# Editing an antibody against a Sinomicrobium DUF7793 protein

The surface covered by this antibody Fv lay mostly on the strands and loops near the N-terminus of its target, a DUF7793 domain-containing protein from Sinomicrobium. It combined exposed aromatic rings with acidic and basic side chains. All structures and binding effects described here were computed, and none was measured.

Target sequence: MNTVTACIENSMAYFWISEGILYVKYKAGTFLGLDNARELTAERLRLQREKPYPVFVDMRKVKNIDRAARCYFAREGSILISAMAIYTPSPQTKAIADFYLLTNIPVVPTQLFENKHSAINYLKSFLQPGY

Starting antibody: VH: DVQLQESGPSLVKPSQTLSLTCSVTGDSILDVMWSWIRKFPGNRLEYMGYVLGDVPMPYNPSLKSRISITRDTSKNQYYLDLNSVTTEDTATYYCANHEDNYWGQGTLVTVSA VL: DIVLTQSPATLSVTPGNSVSLSCRASQSISNHLHWYQQKSHESPRLLIKYTNRLESGIPSRFRGRGRGTRFRLSINSVETEDFGMYFCQQSRGGYYTFGGGTKLEIK

Predicted structure:
């Protein structure tokens, strides 16, 4: 049975949960600084209601992310994330994601995907029993 | 160059299903938010529901048992089905990508015996 | 449901004067309040999102402010093309809602 929460949003992203996976879809032109990263994490945690989830991140529309935000996402901003799949077939945002993986070394299992189905399949191996 | 156009009947009888099509040109419907919004006589606006990419989102609770929003990506189209209509469903129906401020021109649907 | 109450229902103004339109939310919506304009026989048009972010192509005489439950749209030196309906809309709740609208008309 397909279950989808109501979508929540702020000025930077849409958030929803579908079939045990938490989705984050960034809006066009988003620039991520530390305060923005904290706000995004707070919205994600509000949706999670104290439960861990594998997270799918659609980064295709992200304009830039600074060092403070990357450091935050790699560590404190990973609370209650069991794994992350970063989806971006876009060359510009792919370079951002590659740099993040190589330099910030996120504390949760994280992989980059150019194919949405592959990203979702990766995350399915982290689903909780009884989902 | 994104354009949205609503099409469908202008007159529907009570108890029937209202079915509308939104045709999108100039962009793909796969990875953007698309919604149906209606304007009643008296200028009240109401969100009916939306989809985000290939994931249907929850509908307006007042319409939940009557509404279905679907899509055909090969035709780049969204569809609205509203079951069991009454005269209170008479409105101008819009499809929209409100995030990027693209709207169809709207189609008036009158529900009358 | 998050109810948005707009006031006044109708606002009459002479071109060149300034106006302010009010939108009140039934519960806090932080800054998740957006403003639309709809002229006769046209589709709605987004003017301002997230309280005070002016959309591209919208004249700077439009300004938004507010927070929590109280929001205002100001139009400095109203022009003849500004007459029509104005709606606030919130995106904080589980689904979006509109206010009842304010009609801006020539005095």
């Amino acid at each position: 049975m397909n279950t989808v929460t109501a979508c929540i949003e702020n000025s930077m992203a849409y958030f929803w949960i579908s079939e045990g996976i938490l989705y984050v879809k960034y809006k066009a032109g988003t620039f991520l600084g530390l305060d923005n990263a904290r706000e995004l994490t707070a919205e994600r945690l509000r949706l999670q209601r104290e439960k861990p989830y594998p997270v799918f991140v659609d980064m295709r529309k992200v304009k830039n992310i600074d060092r403070a935000a990357r450091c935050y996402f790699a560590r404190e901003g990973s609370i209650l994330i069991s794994a992350m799949a970063i989806y971006t077939p876009s060359p510009q945002t792919k370079a951002i994601a590659d740099f993040y993986l190589l330099t910030n070394i996120p504390v949760v299992p994280t992989q980059l995907f150019e194919n949405k189905h592959s990203a979702i399949n990766y995350l399915k191996s982290f689903l909780q029993p009884g989902y | 160059d994104v354009q949205l156009q609503e099409s469908g009947p202008s007159l529907v009888k009570p108890s029937q299903t209202l079915s509308l099509t939104c045709s999108v040109t100039g962009d793909s419907i796969l990875d953007v938010m698309w919604s149906w919004i209606r304007k009643f006589p008296g200028n009240r606006l109401e969100y009916m529901g939306y989809v985000l990419g290939d994931v249907p989102m929850p509908y307006n609770p007042s319409l939940k048992s009557r509404i279905s929003i679907t899509r055909d990506t090969s035709k780049n189209q969204y569809y609205l089905d509203l079951n069991s209509v009454t005269t209170e469903d008479t409105a101008t129906y819009y499809c929209a990508n409100h995030e990027d401020n693209y709207w169809g021109q709207g189609t008036l649907v009158t529900v009358s015996a | 449901d998050i109810v948005l109450t707009q006031s006044p229902a109708t606002l009459s103004v002479t071109p060149g004067n300034s106006v302010s339109l009010s939108c009140r939310a039934s519960q806090s919506i932080s800054n998740h309040l957006h403003w639309y304009q709809q002229k006769s026989h046209e589709s709605p048009r987004l003017l301002i999102k997230y309280t005070n972010r002016l959309e591209s192509g919208i004249p700077s005489r439009f300004r938004g402010r507010g927070r929590g439950t109280r929001f205002r749209l100001s139009i400095n030196s109203v022009e003849t093309e500004d007459f029509g309906m104005y709606f606030c809309q919130q995106s904080r709740g589980g689904y979006y809602t509109f206010g009842g609208g304010t009609k801006l008309e020539i005095k």

The prefixes H: and L: mark the antibody's heavy and light chains, and unprefixed residues belong to the target. Numbering is sequential along each chain. Each step was made on, and compared with, the best design so far.

## The surface around E9 and Y14

Step 1 combined H:Y50F in CDR-H2 with H:E99F in CDR-H3, and predicted binding was greatly reduced. H:Y50 had only grazed C7, whereas H:E99 had hydrogen-bonded to Y14 and rested against Y14 and K27. Phenylalanine cannot supply that bond, a plausible cost, but the variant had no reliable docked structure and neither edit was isolated.

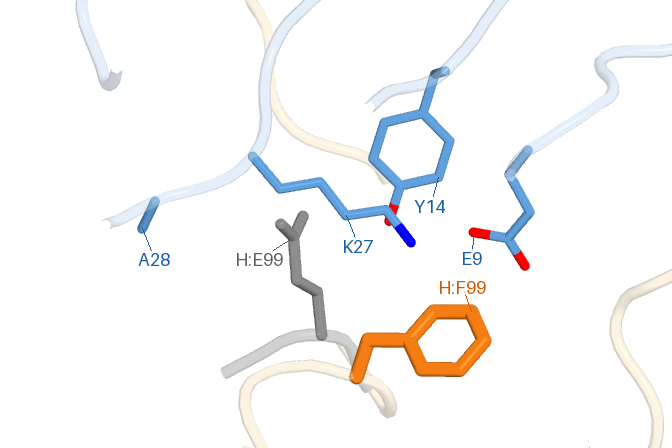
H:E99F near E9, Y14, K27 and A28, overlaid on the earlier design's pose, with the old side chain gray, the new one orange and target residues blue. These views use one predicted model apiece and draw its polar contacts as dashes; a bond that most other predictions lack is treated as absent in the text.

Step 2, L:Y50N in CDR-L2, was predicted to destabilize the complex severely. The tyrosine had lain against N10 and S11, hydrogen-bonding to K27 and the backbone of N10. No dependable pose emerged, but asparagine probably lacked the reach and ring surface to do the same.

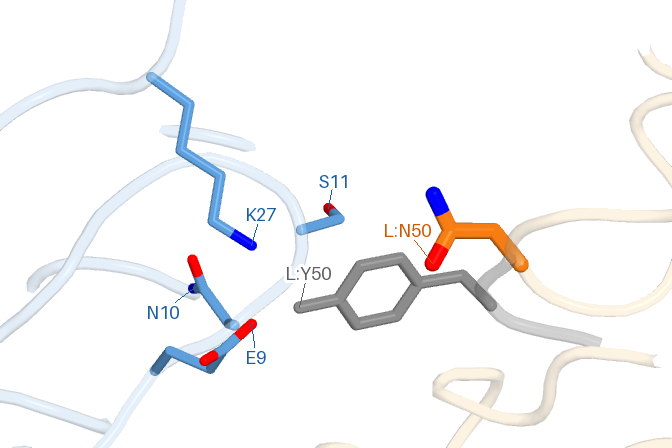
L:Y50N beside E9, N10, S11 and K27.

In step 3, H:Y50F with L:G94K in CDR-L3 was predicted to diminish binding. Both original residues had only brushed the target, H:Y50 at C7 and L:G94 at A6 and C7. These faint contacts did not explain the result, and the variant's placement was uncertain.

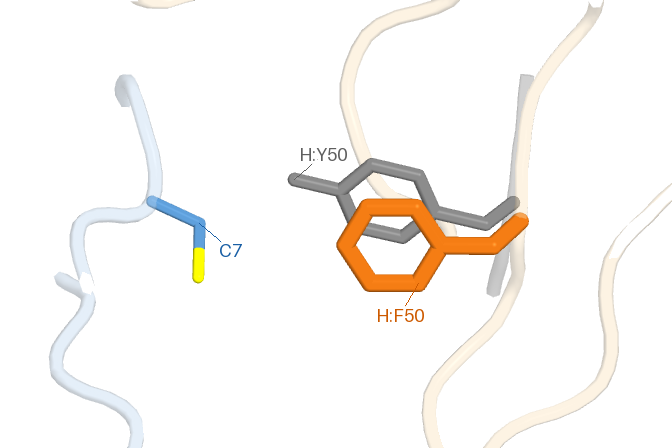
H:Y50F near C7.

Step 4 paired H:D54S in CDR-H2 with L:Y96T in CDR-L3 and was predicted to be very harmful. H:D54 had formed a salt bridge with K116, while L:Y96 had packed against E9 and hydrogen-bonded to it. Serine lacks the charge and threonine the length, so either could have contributed. The variant could not be placed reliably.

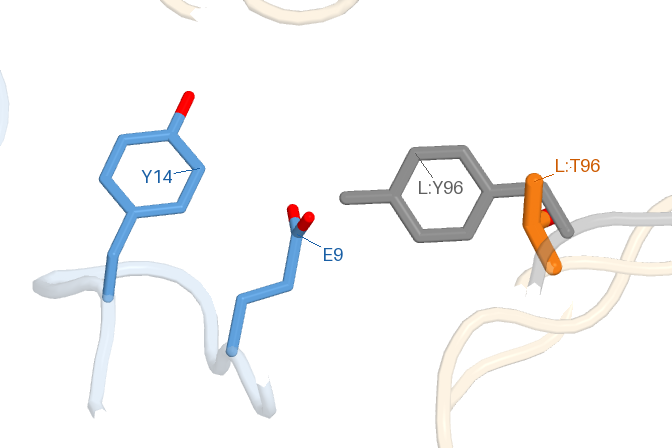
L:Y96T near E9 and Y14.

## CDR-H2 and its surroundings

With H:D54P alone in step 5, predicted binding was sharply reduced, again without a trustworthy pose. Like serine, proline removed the charge that had paired with K116, and it may also have constrained the loop.

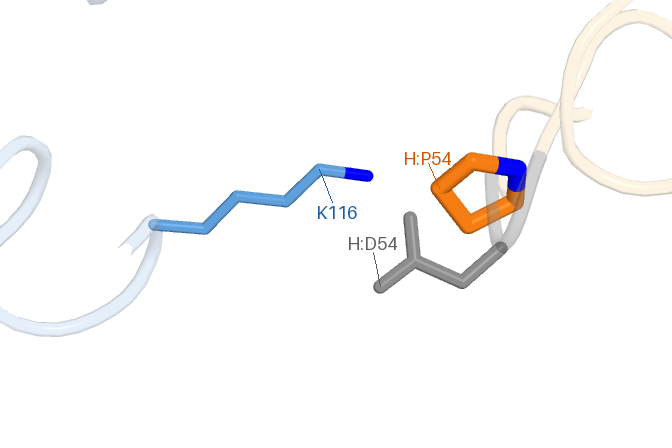
H:D54P near K116.

Step 6, H:P56V in CDR-H2, was predicted to stabilize the complex. The proline had scarcely reached V4. Valine packed against M1 and formed backbone-to-backbone hydrogen bonds with N2 and V4. H:V51 and framework residue H:R71 also met M1, and the backbone of H:D54 bonded to that of N2. Unlike proline, valine has a backbone NH and favors an extended shape, which probably let the loop pair with the target's N-terminus. This became the best design so far.

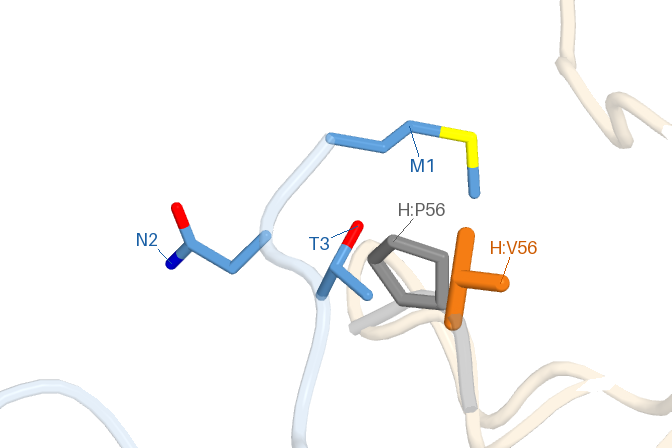
H:P56V beside M1, N2 and T3.

The step 7 variant, carrying H:L52F in CDR-H2 and L:Y96D, was predicted to bind much more weakly. H:L52 had rested on W16 and K25, and L:Y96 had bonded to E9. No pose was convincing, though an aspartate facing E9 would be expected to repel it.

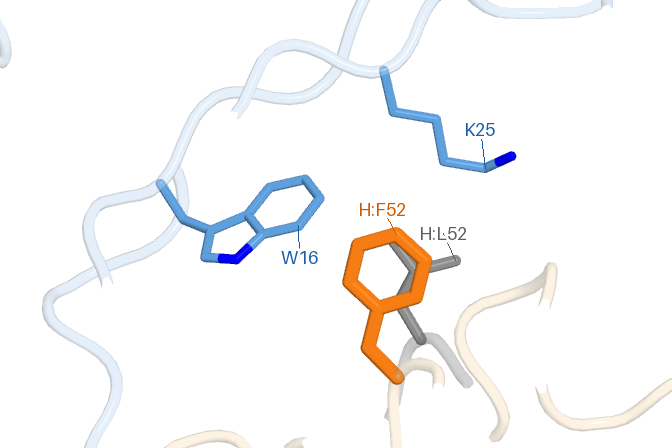
H:L52F near W16 and K25.

Step 8 tested H:L52F by itself, and it was predicted to be harmful. Phenylalanine kept the contacts with W16 and K25 and added Y14, so the contacts alone did not explain the loss. Leucine's shape may simply have fitted better. The milder penalty suggested that L:Y96D had added to the damage in step 7.

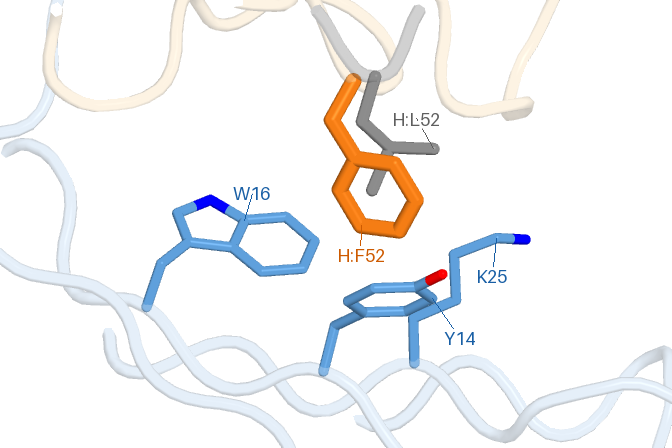
H:L52F among Y14, W16 and K25.

## CDR-H1 and the light-chain loops

Step 9 made H:D31W and H:M33I in CDR-H1, which were predicted to diminish binding greatly. Tryptophan spread across W16, Y23, R60 and K116 but gave up the aspartate's salt bridge to R60. Isoleucine lay against Y14, as methionine had, and L:H32 lost its hydrogen bond to the E9 backbone. Broader packing may have been a poor trade for an acid beside basic residues, although the edits were not separated.

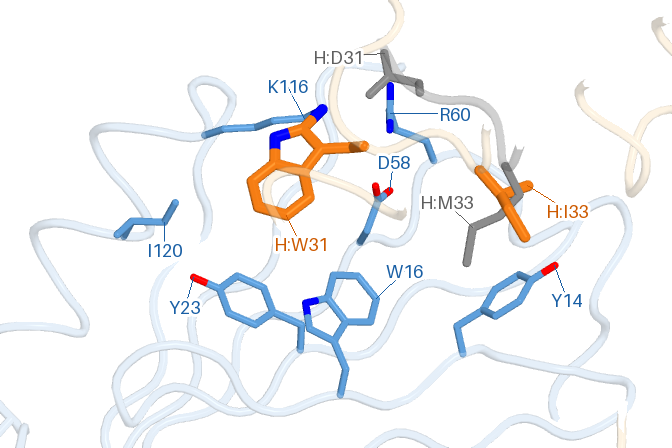
H:D31W and H:M33I with Y14, W16, Y23, D58, R60, K116 and I120.

Together, L:Y50N and L:Y96K in step 10 were predicted to be highly destabilizing. They removed the tyrosines that had engaged N10, S11 and K27 on one side and E9 on the other, and no credible pose remained. Lysine might in principle pair with E9, but it did not rescue L:Y50N.

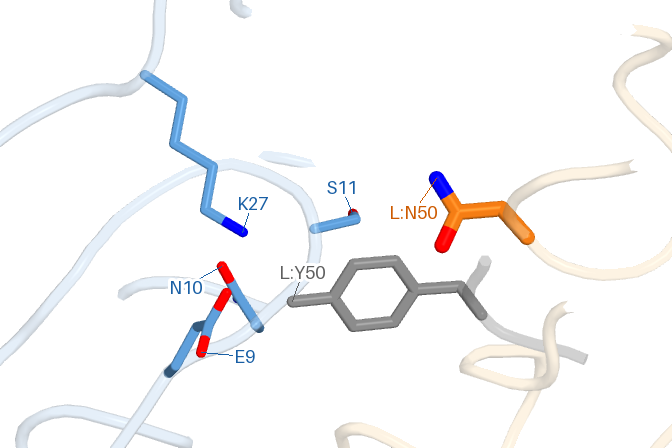
L:Y50N near E9, N10, S11 and K27.

For step 11, H:D31G with L:Y50F, predicted binding was again much reduced. Glycine removed the acid that had paired with R60, while phenylalanine kept the ring of L:Y50 without its hydrogen-bonding hydroxyl. Either loss could have mattered, and the binding geometry was unresolved.

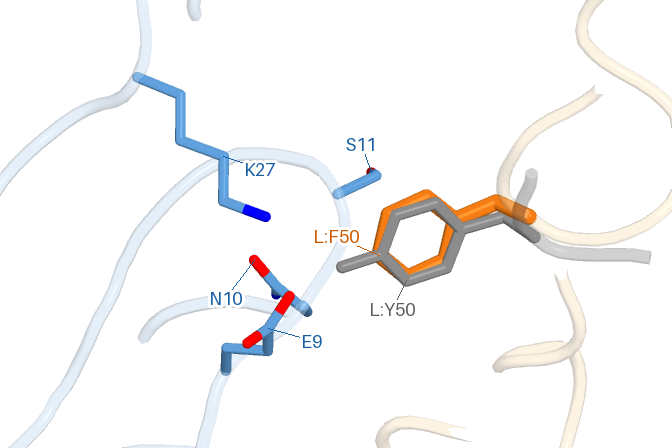
L:Y50F near E9, N10, S11 and K27.

Step 12 joined L:H32N in CDR-L1 with L:G94P and was predicted to boost binding. Asparagine kept the histidine's hydrogen bond to the E9 backbone but no longer packed against N10. Proline, like glycine, only skimmed C7. The bonds from L:S91 to E9 and from H:D54 to N2 disappeared, and H:E99 came near the like-charged E9. These contacts did not account for the gain, though proline may have steadied CDR-L3. Both edits were carried forward.

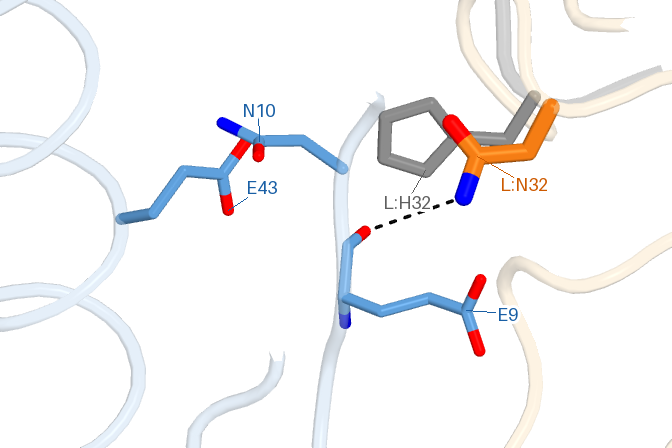
L:H32N near E9, N10 and E43.

## The aromatic patch and neighboring charges

In step 13, H:L52A with L:R53I in CDR-L2 was predicted to destabilize the complex. Leucine had by then covered Y14, W16 and K25, but alanine reached only W16. Isoleucine lost the arginine's hydrogen bond to S11 and made no lasting contact. H:E99 moved away from E9, lost its bond to Y14 and switched its salt bridge from K27 to K61. Regained contacts, H:M33 with Y14 and L:S91 with E9, apparently did not compensate.

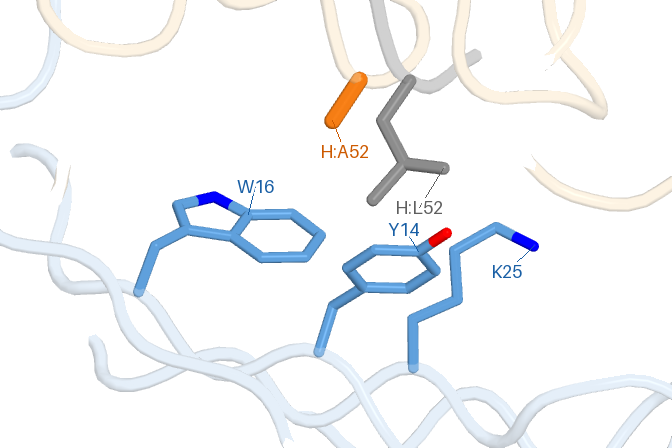
H:L52A near Y14, W16 and K25.

Step 14, L:R92Y in CDR-L3, was predicted to weaken binding. The arginine had formed a salt bridge with E43 despite lying close to the positive R46. Tyrosine merely grazed R46, and H:E99 lost its salt bridge to K27 while moving away from E9. The attraction to E43 seemed to have been worth the nearby repulsion.

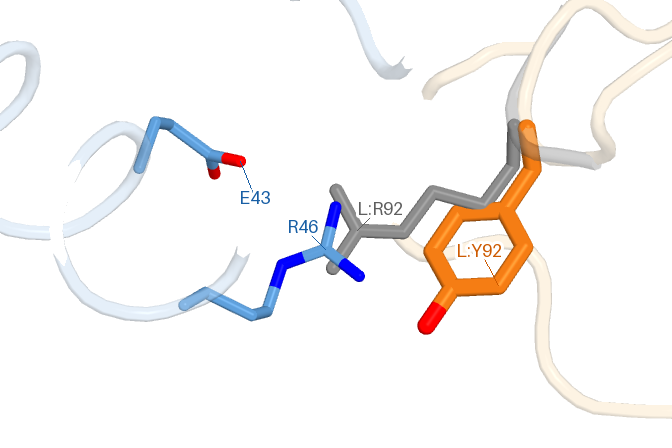
L:R92Y near E43 and R46.

Step 15 combined H:M33L with H:G53E in CDR-H2, and the variant was predicted to bind more tightly. Leucine settled against Y14, which methionine by then hardly touched. Where glycine had only brushed M1, glutamate lay along W16 and K25 and formed salt bridges with K25, R60 and K116. H:E99 also left the vicinity of E9. The basic cluster probably offset the glutamate's closeness to D58, but neither edit was tested alone. Both were kept.

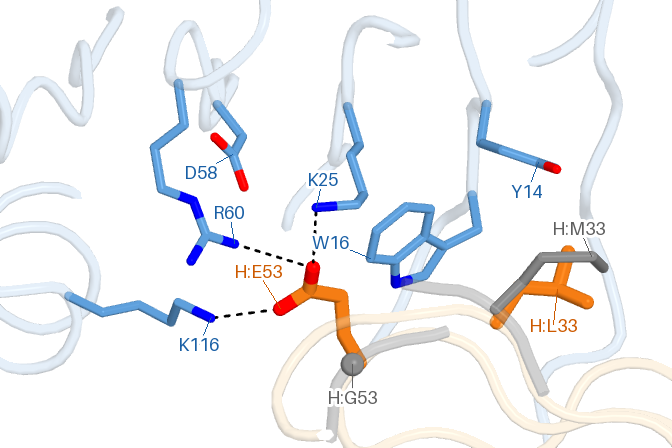
H:G53E and H:M33L with Y14, W16, K25, D58, R60 and K116.

## The whole interface

The best design overall carried H:M33L, H:G53E, H:P56V, L:H32N and L:G94P. Its interface was modelled with confidence, and its predicted binding was greatly improved over the start.

Final antibody: VH: DVQLQESGPSLVKPSQTLSLTCSVTGDSILDVLWSWIRKFPGNRLEYMGYVLEDVVMPYNPSLKSRISITRDTSKNQYYLDLNSVTTEDTATYYCANHEDNYWGQGTLVTVSA VL: DIVLTQSPATLSVTPGNSVSLSCRASQSISNNLHWYQQKSHESPRLLIKYTNRLESGIPSRFRGRGRGTRFRLSINSVETEDFGMYFCQQSRGPYYTFGGGTKLEIK

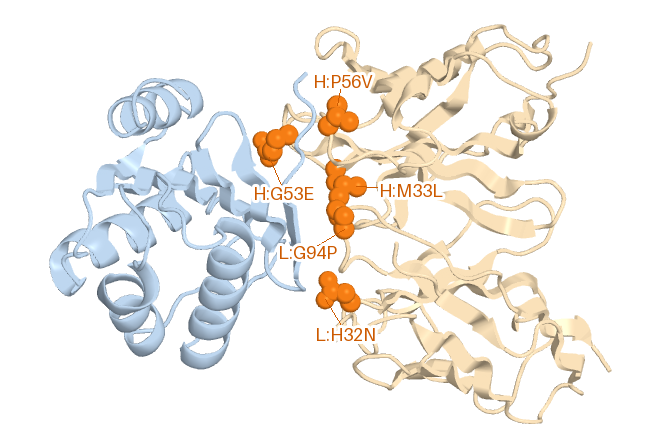
The final complex, with the target pale blue, the antibody pale orange and side chains that differ from the start shown as orange spheres.

The predictions favored acids facing the target's K25, R60 and K116, supplied by H:D31 and H:E53, and a positive L:R92 opposite E43. Over Y14 and W16 they favored medium-sized aliphatic side chains, with leucine at H:33 and H:52, supported by H:V55 and H:M57. Valine at H:56 allowed backbone pairing with the target's N-terminus.

Around E9, N10, S11, Y14 and K27, the favored design offered hydrogen-bonding groups: the tyrosines L:Y50 and L:Y96, along with L:N32, L:R53 and H:E99. Proline at L:94 was favored only as part of a pair.

The clearest edits to avoid, by these predictions, were shortening L:Y50, enlarging H:L52, putting proline at H:54 and replacing L:R92 with tyrosine. Variants that replaced L:Y96 or removed the acid at H:31 or H:99 were also disfavored, though always alongside another edit.